# Tuning a nanobody against an actinomycete acylphosphatase

The starting design is a 116-residue nanobody, modelled against an acylphosphatase from Actinomycetes with all three CDRs and part of its framework touching the target. Nothing here comes from a binding experiment: structures and outcomes alike are computed.

Target sequence: MIRVRAVVTGTVQGVGFRYATYREAQRLGLAGLVRNQADGGVEVEAEGDADAVGQLVTWLKAGPAHARVRQVRVSGREPRGDTGFEVEGDT

Starting nanobody: QLQLVESGGGLVQAGGSMRLSCAASGSTSFTLMGWHRQAPGKQRELVAAIINGEPLYDDSVKGRFTISRDNTKNTVYLQMNSLKVEDTAVYYCARYEKGYGGKTYWGQGTQVTVSS

In silico complex, binder last:
Amino acid sequence: MIRVRAVVTGTVQGVGFRYATYREAQRLGLAGLVRNQADGGVEVEAEGDADAVGQLVTWLKAGPAHARVRQVRVSGREPRGDTGFEVEGDT
Amino acid sequence: QLQLVESGGGLVQAGGSMRLSCAASGSTSFTLMGWHRQAPGKQRELVAAIINGEPLYDDSVKGRFTISRDNTKNTVYLQMNSLKVEDTAVYYCARYEKGYGGKTYWGQGTQVTVSS
């Protein structure tokens, strides 16, 4: 089990990115969260099976059809035992 | 019984290079392996992983570190170039059990110390 934090930049807000990430995370059996950042980015934290986390990170590089992903910056994190994947609002 | 044995750590000057190795015994699969590190006073954090042949790097090491493996030897490597003082940590090899709720198996760790 691993956990990562990914910050997605580009044209990624207002294009269904958070909902699409939630769907992909559920398909992969991952726990964590997704939320918009004030600077226009999308923050994702995901934990679970290492293969599934890797697949989510690869998916984030493309995103949903109308997103324009410029960069995905990944940081390692310690798993915290989340049991579901949440869509959060703006902070 | 799975055992992970790290080697290659030690003292190196900033800007230098070092290669870590991790040999797995009793393993049947090498598709889910990685390196983590723990600096003094910090939590252990992912540095790099190989996931189905695809490398995943922490942003702070991308471009400087390269993870690779040799499936014929059940060995994973971490090539560390352009080392910085902040790379000083104990480096742990990890193998991730596949599946939901799968365990992580850890090596004993190897100290990497980067001096200025």
């Amino acid at each position: 089990m691993i956990r990562v934090r990914a910050v997605v930049t580009g044209t990624v807000q207002g294009v269904g990115f958070r909902y699409a990430t939630y769907r992909e995370a559920q398909r992969l059996g991952l726990a964590g969260l997704v939320r918009n950042q004030a600077d226009g980015g999308v923050e994702v934290e995901a934990e679970g099976d290492a293969d599934a986390v890797g697949q989510l990170v690869t998916w984030l590089k493309a995103g949903p059809a109308h997103a324009r992903v410029r960069q995905v910056r990944v940081s390692g994190r310690e798993p915290r035992g989340d049991t579901g994947f949440e869509v959060e609002g703006d902070t | 019984q799975l055992q992970l044995v790290e080697s290659g750590g030690g003292l190196v000057q900033a800007g230098g290079s070092m290669r870590l190795s991790c040999a797995a015994s009793g393993s049947t699969s090498f598709t889910l392996m990685g390196w983590h590190r723990q600096a003094p006073g910090k939590q252990r954090e992912l540095v790099a992983a190989i996931i189905n042949g695809e490398p995943l790097y922490d942003d702070s090491v991308k471009g400087r570190f390269t993870i690779s493996r040799d499936n014929t030897k059940n060995t994973v490597y971490l090539q560390m170039n352009s080392l910085k003082v902040e790379d000083t940590a104990v480096y742990y090899c990890a193998r991730y059990e596949k599946g939901y709720g799968g365990k992580t198996y850890w090596g004993q760790g190897t100290q990497v110390t980067v001096s200025s």

Numbering is sequential along each chain and follows no antibody scheme. The binder's Leu32, Ile51 and Asn52 gather around the target's Asp51, near the start of a helix. In CDR3, Tyr96 rests against the target's Ile2 and Ala50, while Gly99 and Thr104 hydrogen-bond to its Asp49 and Met1. The binder's Leu56, Asp58 and Asp59 follow a target strand from Arg73 to Gly76, and its Gln43 meets the target's Glu78.

Each candidate is made from, and compared with, the best design so far, called the reference.

## Side chains in CDR3 and CDR2

The first candidate is Y96W, and its predicted binding is weaker than the reference's. Tyrosine lies against the target's Ile2 and Ala50, whereas tryptophan leaves the nanobody without a reliable placement. The larger ring may fit that small nonpolar patch poorly.

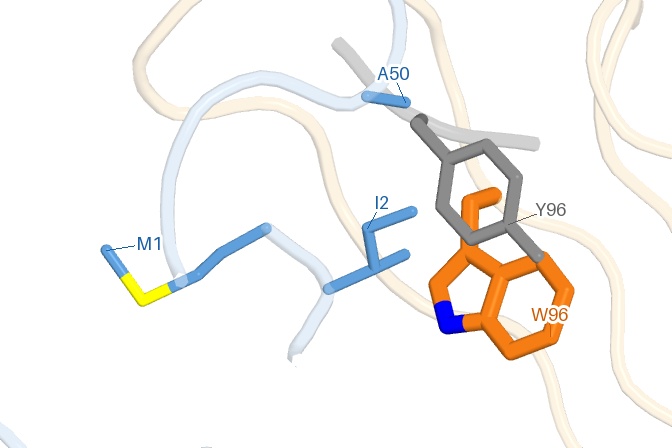
Y96W, with the old side chain in gray, the new one in orange, and target Met1, Ile2 and Ala50 in blue. The close-ups each come from a single predicted structure, whose polar contacts are dashed; a bond that most other predictions lack is treated as absent in the text.

Against this target, Y96A is predicted to be a far worse binder. Alanine removes the ring that reaches the target's Ile2 and Ala50, and no dependable complex emerges. That patch probably needs more cover than a methyl group gives.

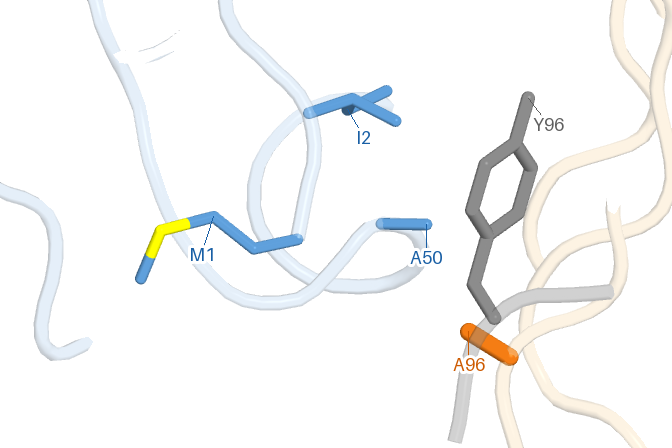
Y96A laid onto the earlier pose, beside target Met1, Ile2 and Ala50.

Y57D goes down as a probable loss in predicted binding. The binder's Tyr57 only grazes the target's Val74, yet with aspartate the docking becomes uncertain. So light a contact does not explain the result.

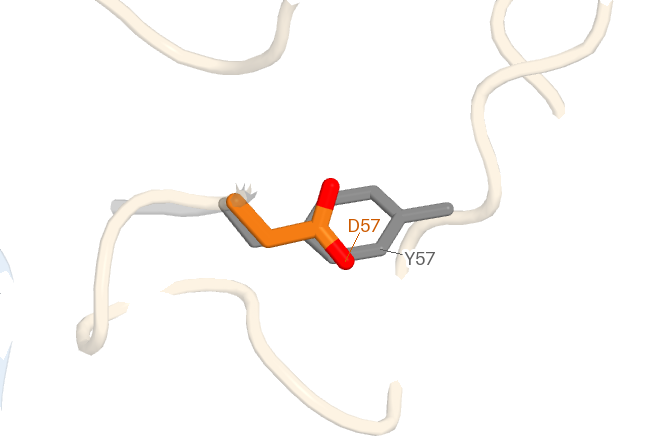
Y57D, with no target residue close enough to draw.

Think of K98Y as a predicted downgrade. The lysine brushes the target's Asp49 and Asp51, and the tyrosine variant has no trustworthy pose. A positive charge may help near those carboxylates even without close contact.

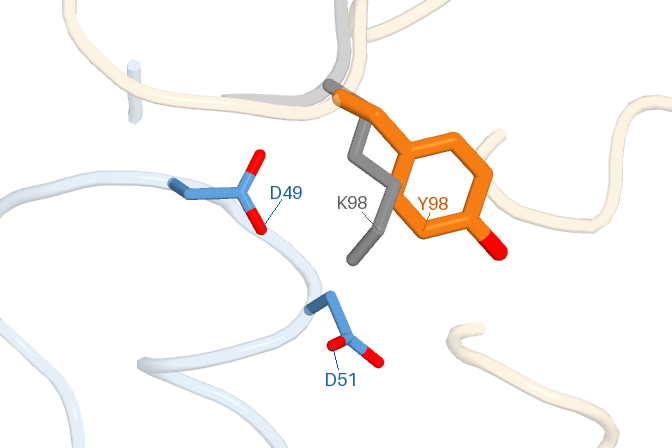
K98Y beside target Asp49 and Asp51.

## Around the target's Asp51

Next comes L32N, whose computed binding is stronger than the reference's. Leucine merely leans on the target's Asp51, while asparagine hydrogen-bonds to it, plausibly a better match for a carboxylate. L32N is carried forward.

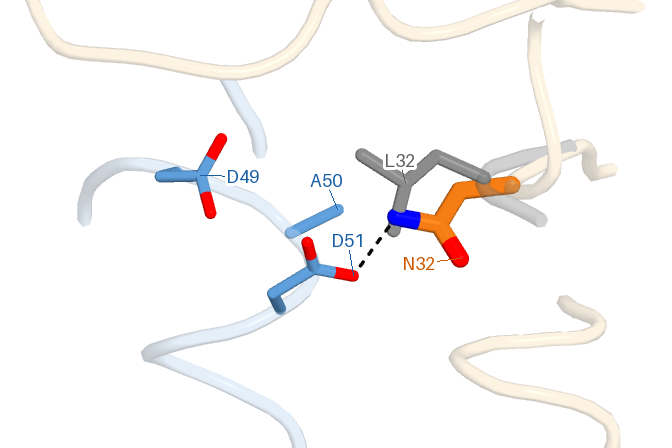
L32N beside target Asp49, Ala50 and Asp51.

N52S is predicted to bind about as well as the reference. Serine keeps the hydrogen bond to the target's Asp51, and the binder's Leu56 gains contact with the target's Val57. Either small polar side chain seems adequate, and Asn52 stays.

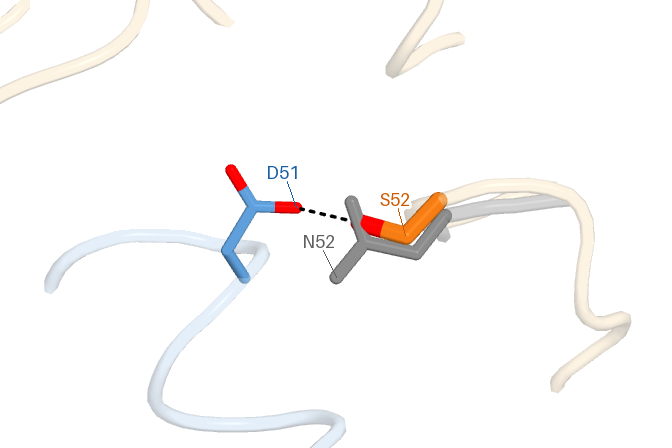
N52S beside target Asp51.

The combination of I51H, Y96F and G99K is computed as probably a far worse binder. In the reference, Ile51 touches the target's Ala50 and Asp51, Tyr96 covers its Ile2 and Ala50, and the Gly99 backbone bonds to its Asp49. The variant cannot be placed with confidence, and this candidate alone cannot apportion the blame.

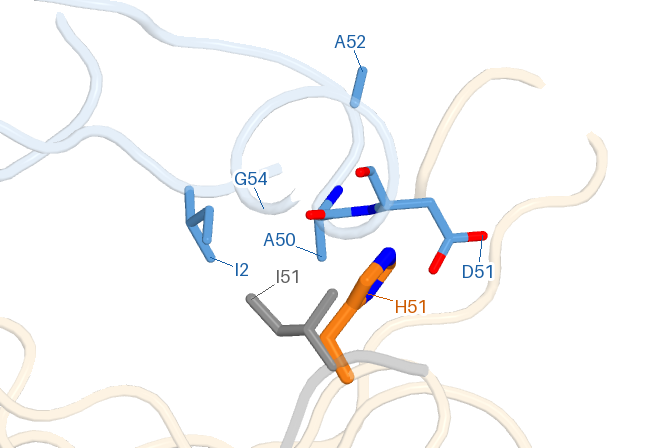
I51H laid onto the earlier pose, with target residues including Ile2, Ala50 and Asp51.

## Along CDR2 and the Ile2–Ala50 patch

Read E54F as a large downgrade in predicted binding. The binder's Glu54 has no lasting contact with the target, and the phenylalanine variant finds no convincing pose. The contacts offer no explanation.

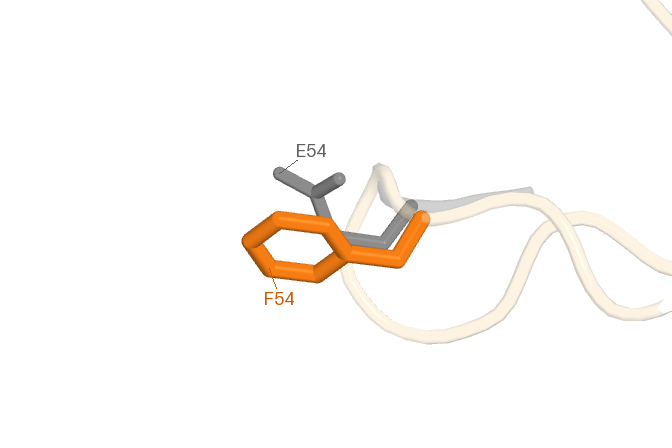
E54F, with no target residue within drawing range.

With Y96F alone, modelled binding is far weaker than the reference's. Phenylalanine retains a ring that could meet the target's Ile2 and Ala50, yet the docking is unreliable. Together with the tryptophan and alanine results, this suggests that both tyrosine's shape and its hydroxyl matter, although the contacts reveal no hydrogen-bond partner for it on the target.

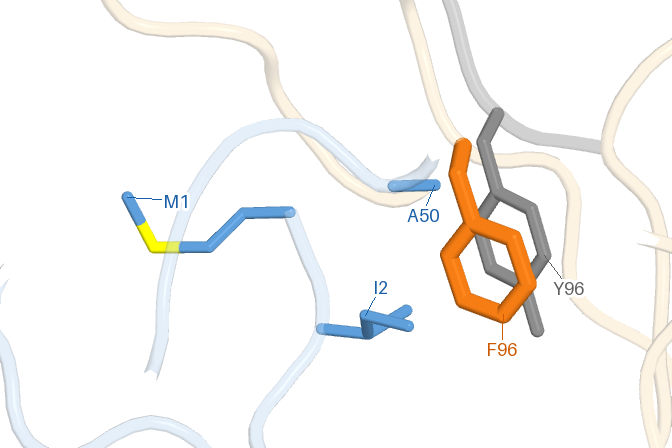
Y96F beside target Met1, Ile2 and Ala50.

I51K is expected to be a much worse binder. Isoleucine sits against the target's Ala50 and Asp51, while lysine yields no credible complex. Despite the nearby aspartate, a charge may be costly to bury against Ala50.

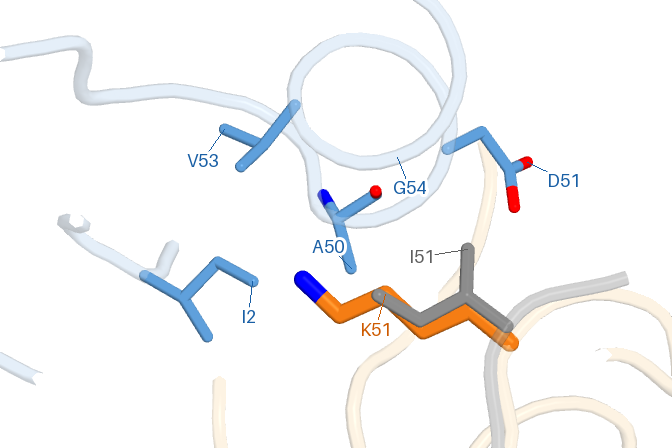
I51K laid onto the earlier pose, with target residues including Ala50, Asp51 and Val53.

The prediction for Y57W is a probable large loss of binding. Tyrosine's glancing touch on the target's Val74 gives way to an uncertain pose. Since aspartate also fares badly, Tyr57 might support the nanobody's own local structure.

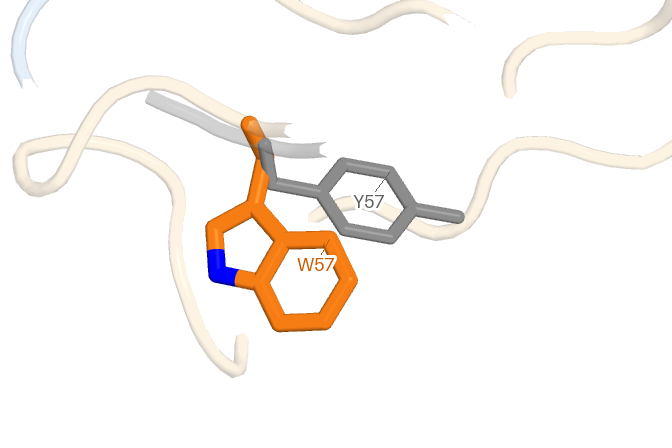
Y57W, with no target residue near enough to show.

## The target's N-terminus and its neighbours

Think of T104N as a large upgrade to predicted binding. Threonine already hydrogen-bonds to the backbone of the target's Met1. Asparagine keeps that bond and also nestles against the residue, which may account for the gain. T104N joins L32N in the reference.

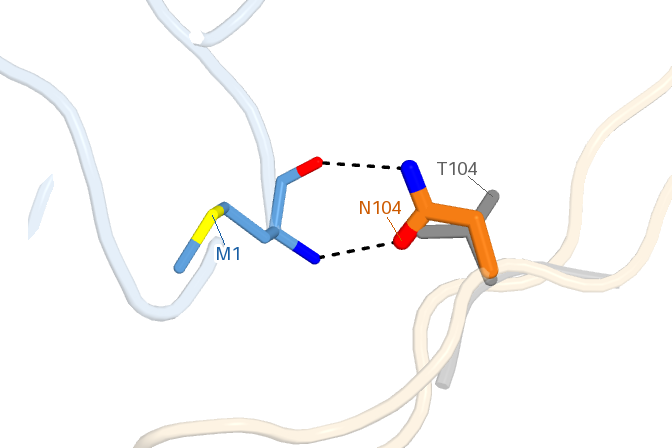
T104N beside target Met1.

For I51L, computed binding is weaker than the reference's. Both isomers touch the target's Ala50, and the binder's Lys98 even gains a salt bridge to the target's Asp51. The contacts leave the loss unexplained, though side-chain shape may play a part.

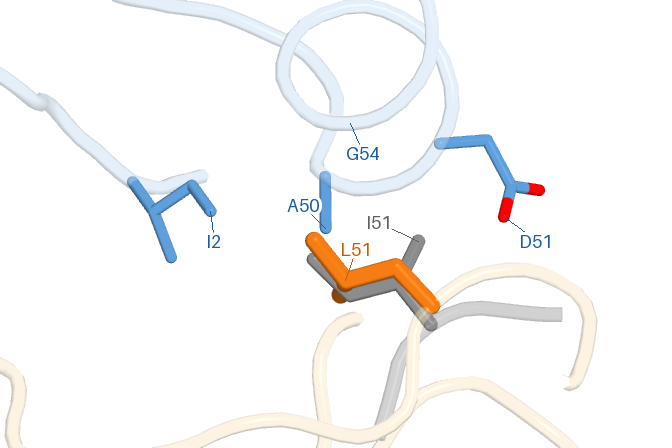
I51L among target Ile2, Ala50, Asp51 and Gly54.

Y96W, now made in the current reference, is predicted to be a far worse binder. Once again, replacing the tyrosine that covers the target's Ile2 and Ala50 leaves no reliable pose. The gains elsewhere do not make tryptophan acceptable.

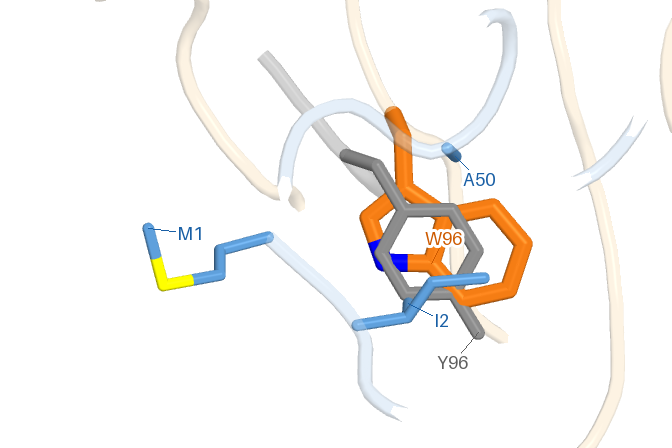
Y96W near target Met1, Ile2 and Ala50.

## The surface around the target's Asp49 and Asp51

Together, N32K, N52K and Y100S are modelled as probably a better binder. At position 32, a hydrogen bond to the target's Asp51 becomes a salt bridge with added packing. Position 52 still bonds to Asp51, now through its backbone. Where Tyr100 has no steady contact, Ser100 hydrogen-bonds to the backbone of the target's Gly29 and Asp49 and fits against its Gly48.

Elsewhere, the binder's Leu46 picks up the target's Ile2 and Gly76, and its Asp59 settles against Val74, while its Leu56 and Tyr96 let go of Val74 and Ala50 respectively. Charge pairing and the close approach of a small hydroxyl are both plausible benefits, but no single substitution can take the credit. All three are carried forward.

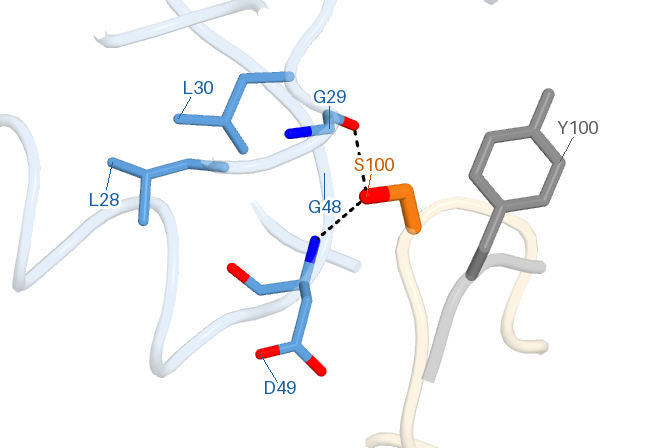
Y100S with target residues including Gly29, Gly48 and Asp49.

Count K32D as a predicted downgrade. Lysine's salt bridge and packing with the target's Asp51 disappear, and aspartate only skims Ala50 and Asp51, probably because like charges repel. The binder's Lys52 takes over the bridge, and its Leu56 and Tyr96 regain their earlier contacts. However, its Arg44 loses a salt bridge to the target's Glu78, and its Leu46 leaves Ile2 and Gly76.

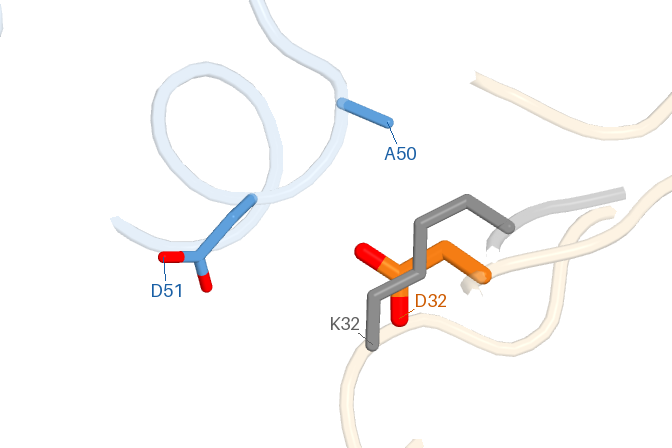
K32D beside target Ala50 and Asp51.

With I51M, D58E and S100L together, predicted binding is far weaker than the reference's. Methionine shifts contact from the target's Ala50 to Asp51. Glutamate loses the hydrogen bond that the binder's Asp58 makes to the Gly76 backbone, and leucine keeps none of serine's contacts with the target's Gly29, Gly48 and Asp49.

The binder's Leu46 and Asp59 also lose packing, although its Lys32 gains a salt bridge to the target's Asp49 and its Tyr96 returns to Ala50. The lost backbone bonds are a reasonable suspect, but the three effects cannot be separated.

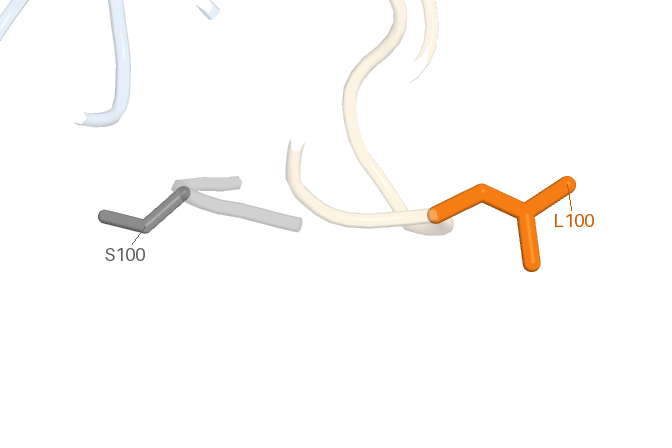
S100L, with the old binder laid onto the new pose and no target residue close enough to draw.

I51Y is predicted to be about as good a binder as the reference. Tyrosine keeps contact with the target's Ala50 and extends to Asp51. The binder's Lys32 gains a salt bridge to the target's Asp49, while its Lys52 loses the backbone bond to Asp51. These changes may cancel, and Ile51 stays.

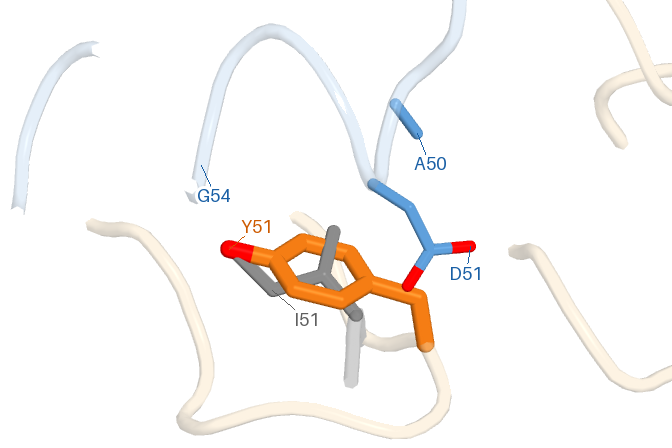
I51Y beside target Ala50, Asp51 and Gly54.

## The interface as a whole

The best design overall carries L32K, N52K, Y100S and T104N relative to the start. It is predicted to bind far better than the starting nanobody, and its interface is modelled with confidence.

Final nanobody: QLQLVESGGGLVQAGGSMRLSCAASGSTSFTKMGWHRQAPGKQRELVAAIIKGEPLYDDSVKGRFTISRDNTKNTVYLQMNSLKVEDTAVYYCARYEKGSGGKNYWGQGTQVTVSS

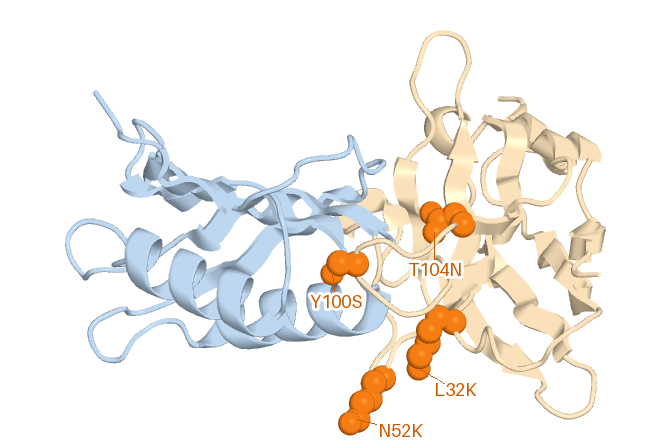
The final complex, with the target in pale blue, the binder in pale orange and the side chains that differ from the start as orange spheres.

The predictions favor meeting the target's acidic Asp49 and Asp51 with hydrogen-bond donors and well-placed positive charge. At binder position 32, asparagine beats leucine and lysine beats aspartate. Lys32, Lys52 and Ser100 are supported as a set, with the small serine reaching the target's backbone. The clearest single gain is Asn104, whose amide side chain both bonds to and rests against the target's Met1.

On the target's nonpolar Ile2 and Ala50, the predictions favor tyrosine at binder position 96 and isoleucine or tyrosine at 51. The binder's Asp58 and Asp59 hold the target strand at Gly76 and Val74, its Leu46 and Leu56 add packing, and its Arg44 and Glu45 pair with the target's Glu78 and Arg77, though none of these is varied alone.

The predictions argue against an acid at binder position 32, lysine or leucine at 51, and any tested replacement of Tyr96, even phenylalanine. They also favor keeping the binder's Glu54, Tyr57 and Lys98, where every substitution tried lowers predicted binding despite little direct contact with the target.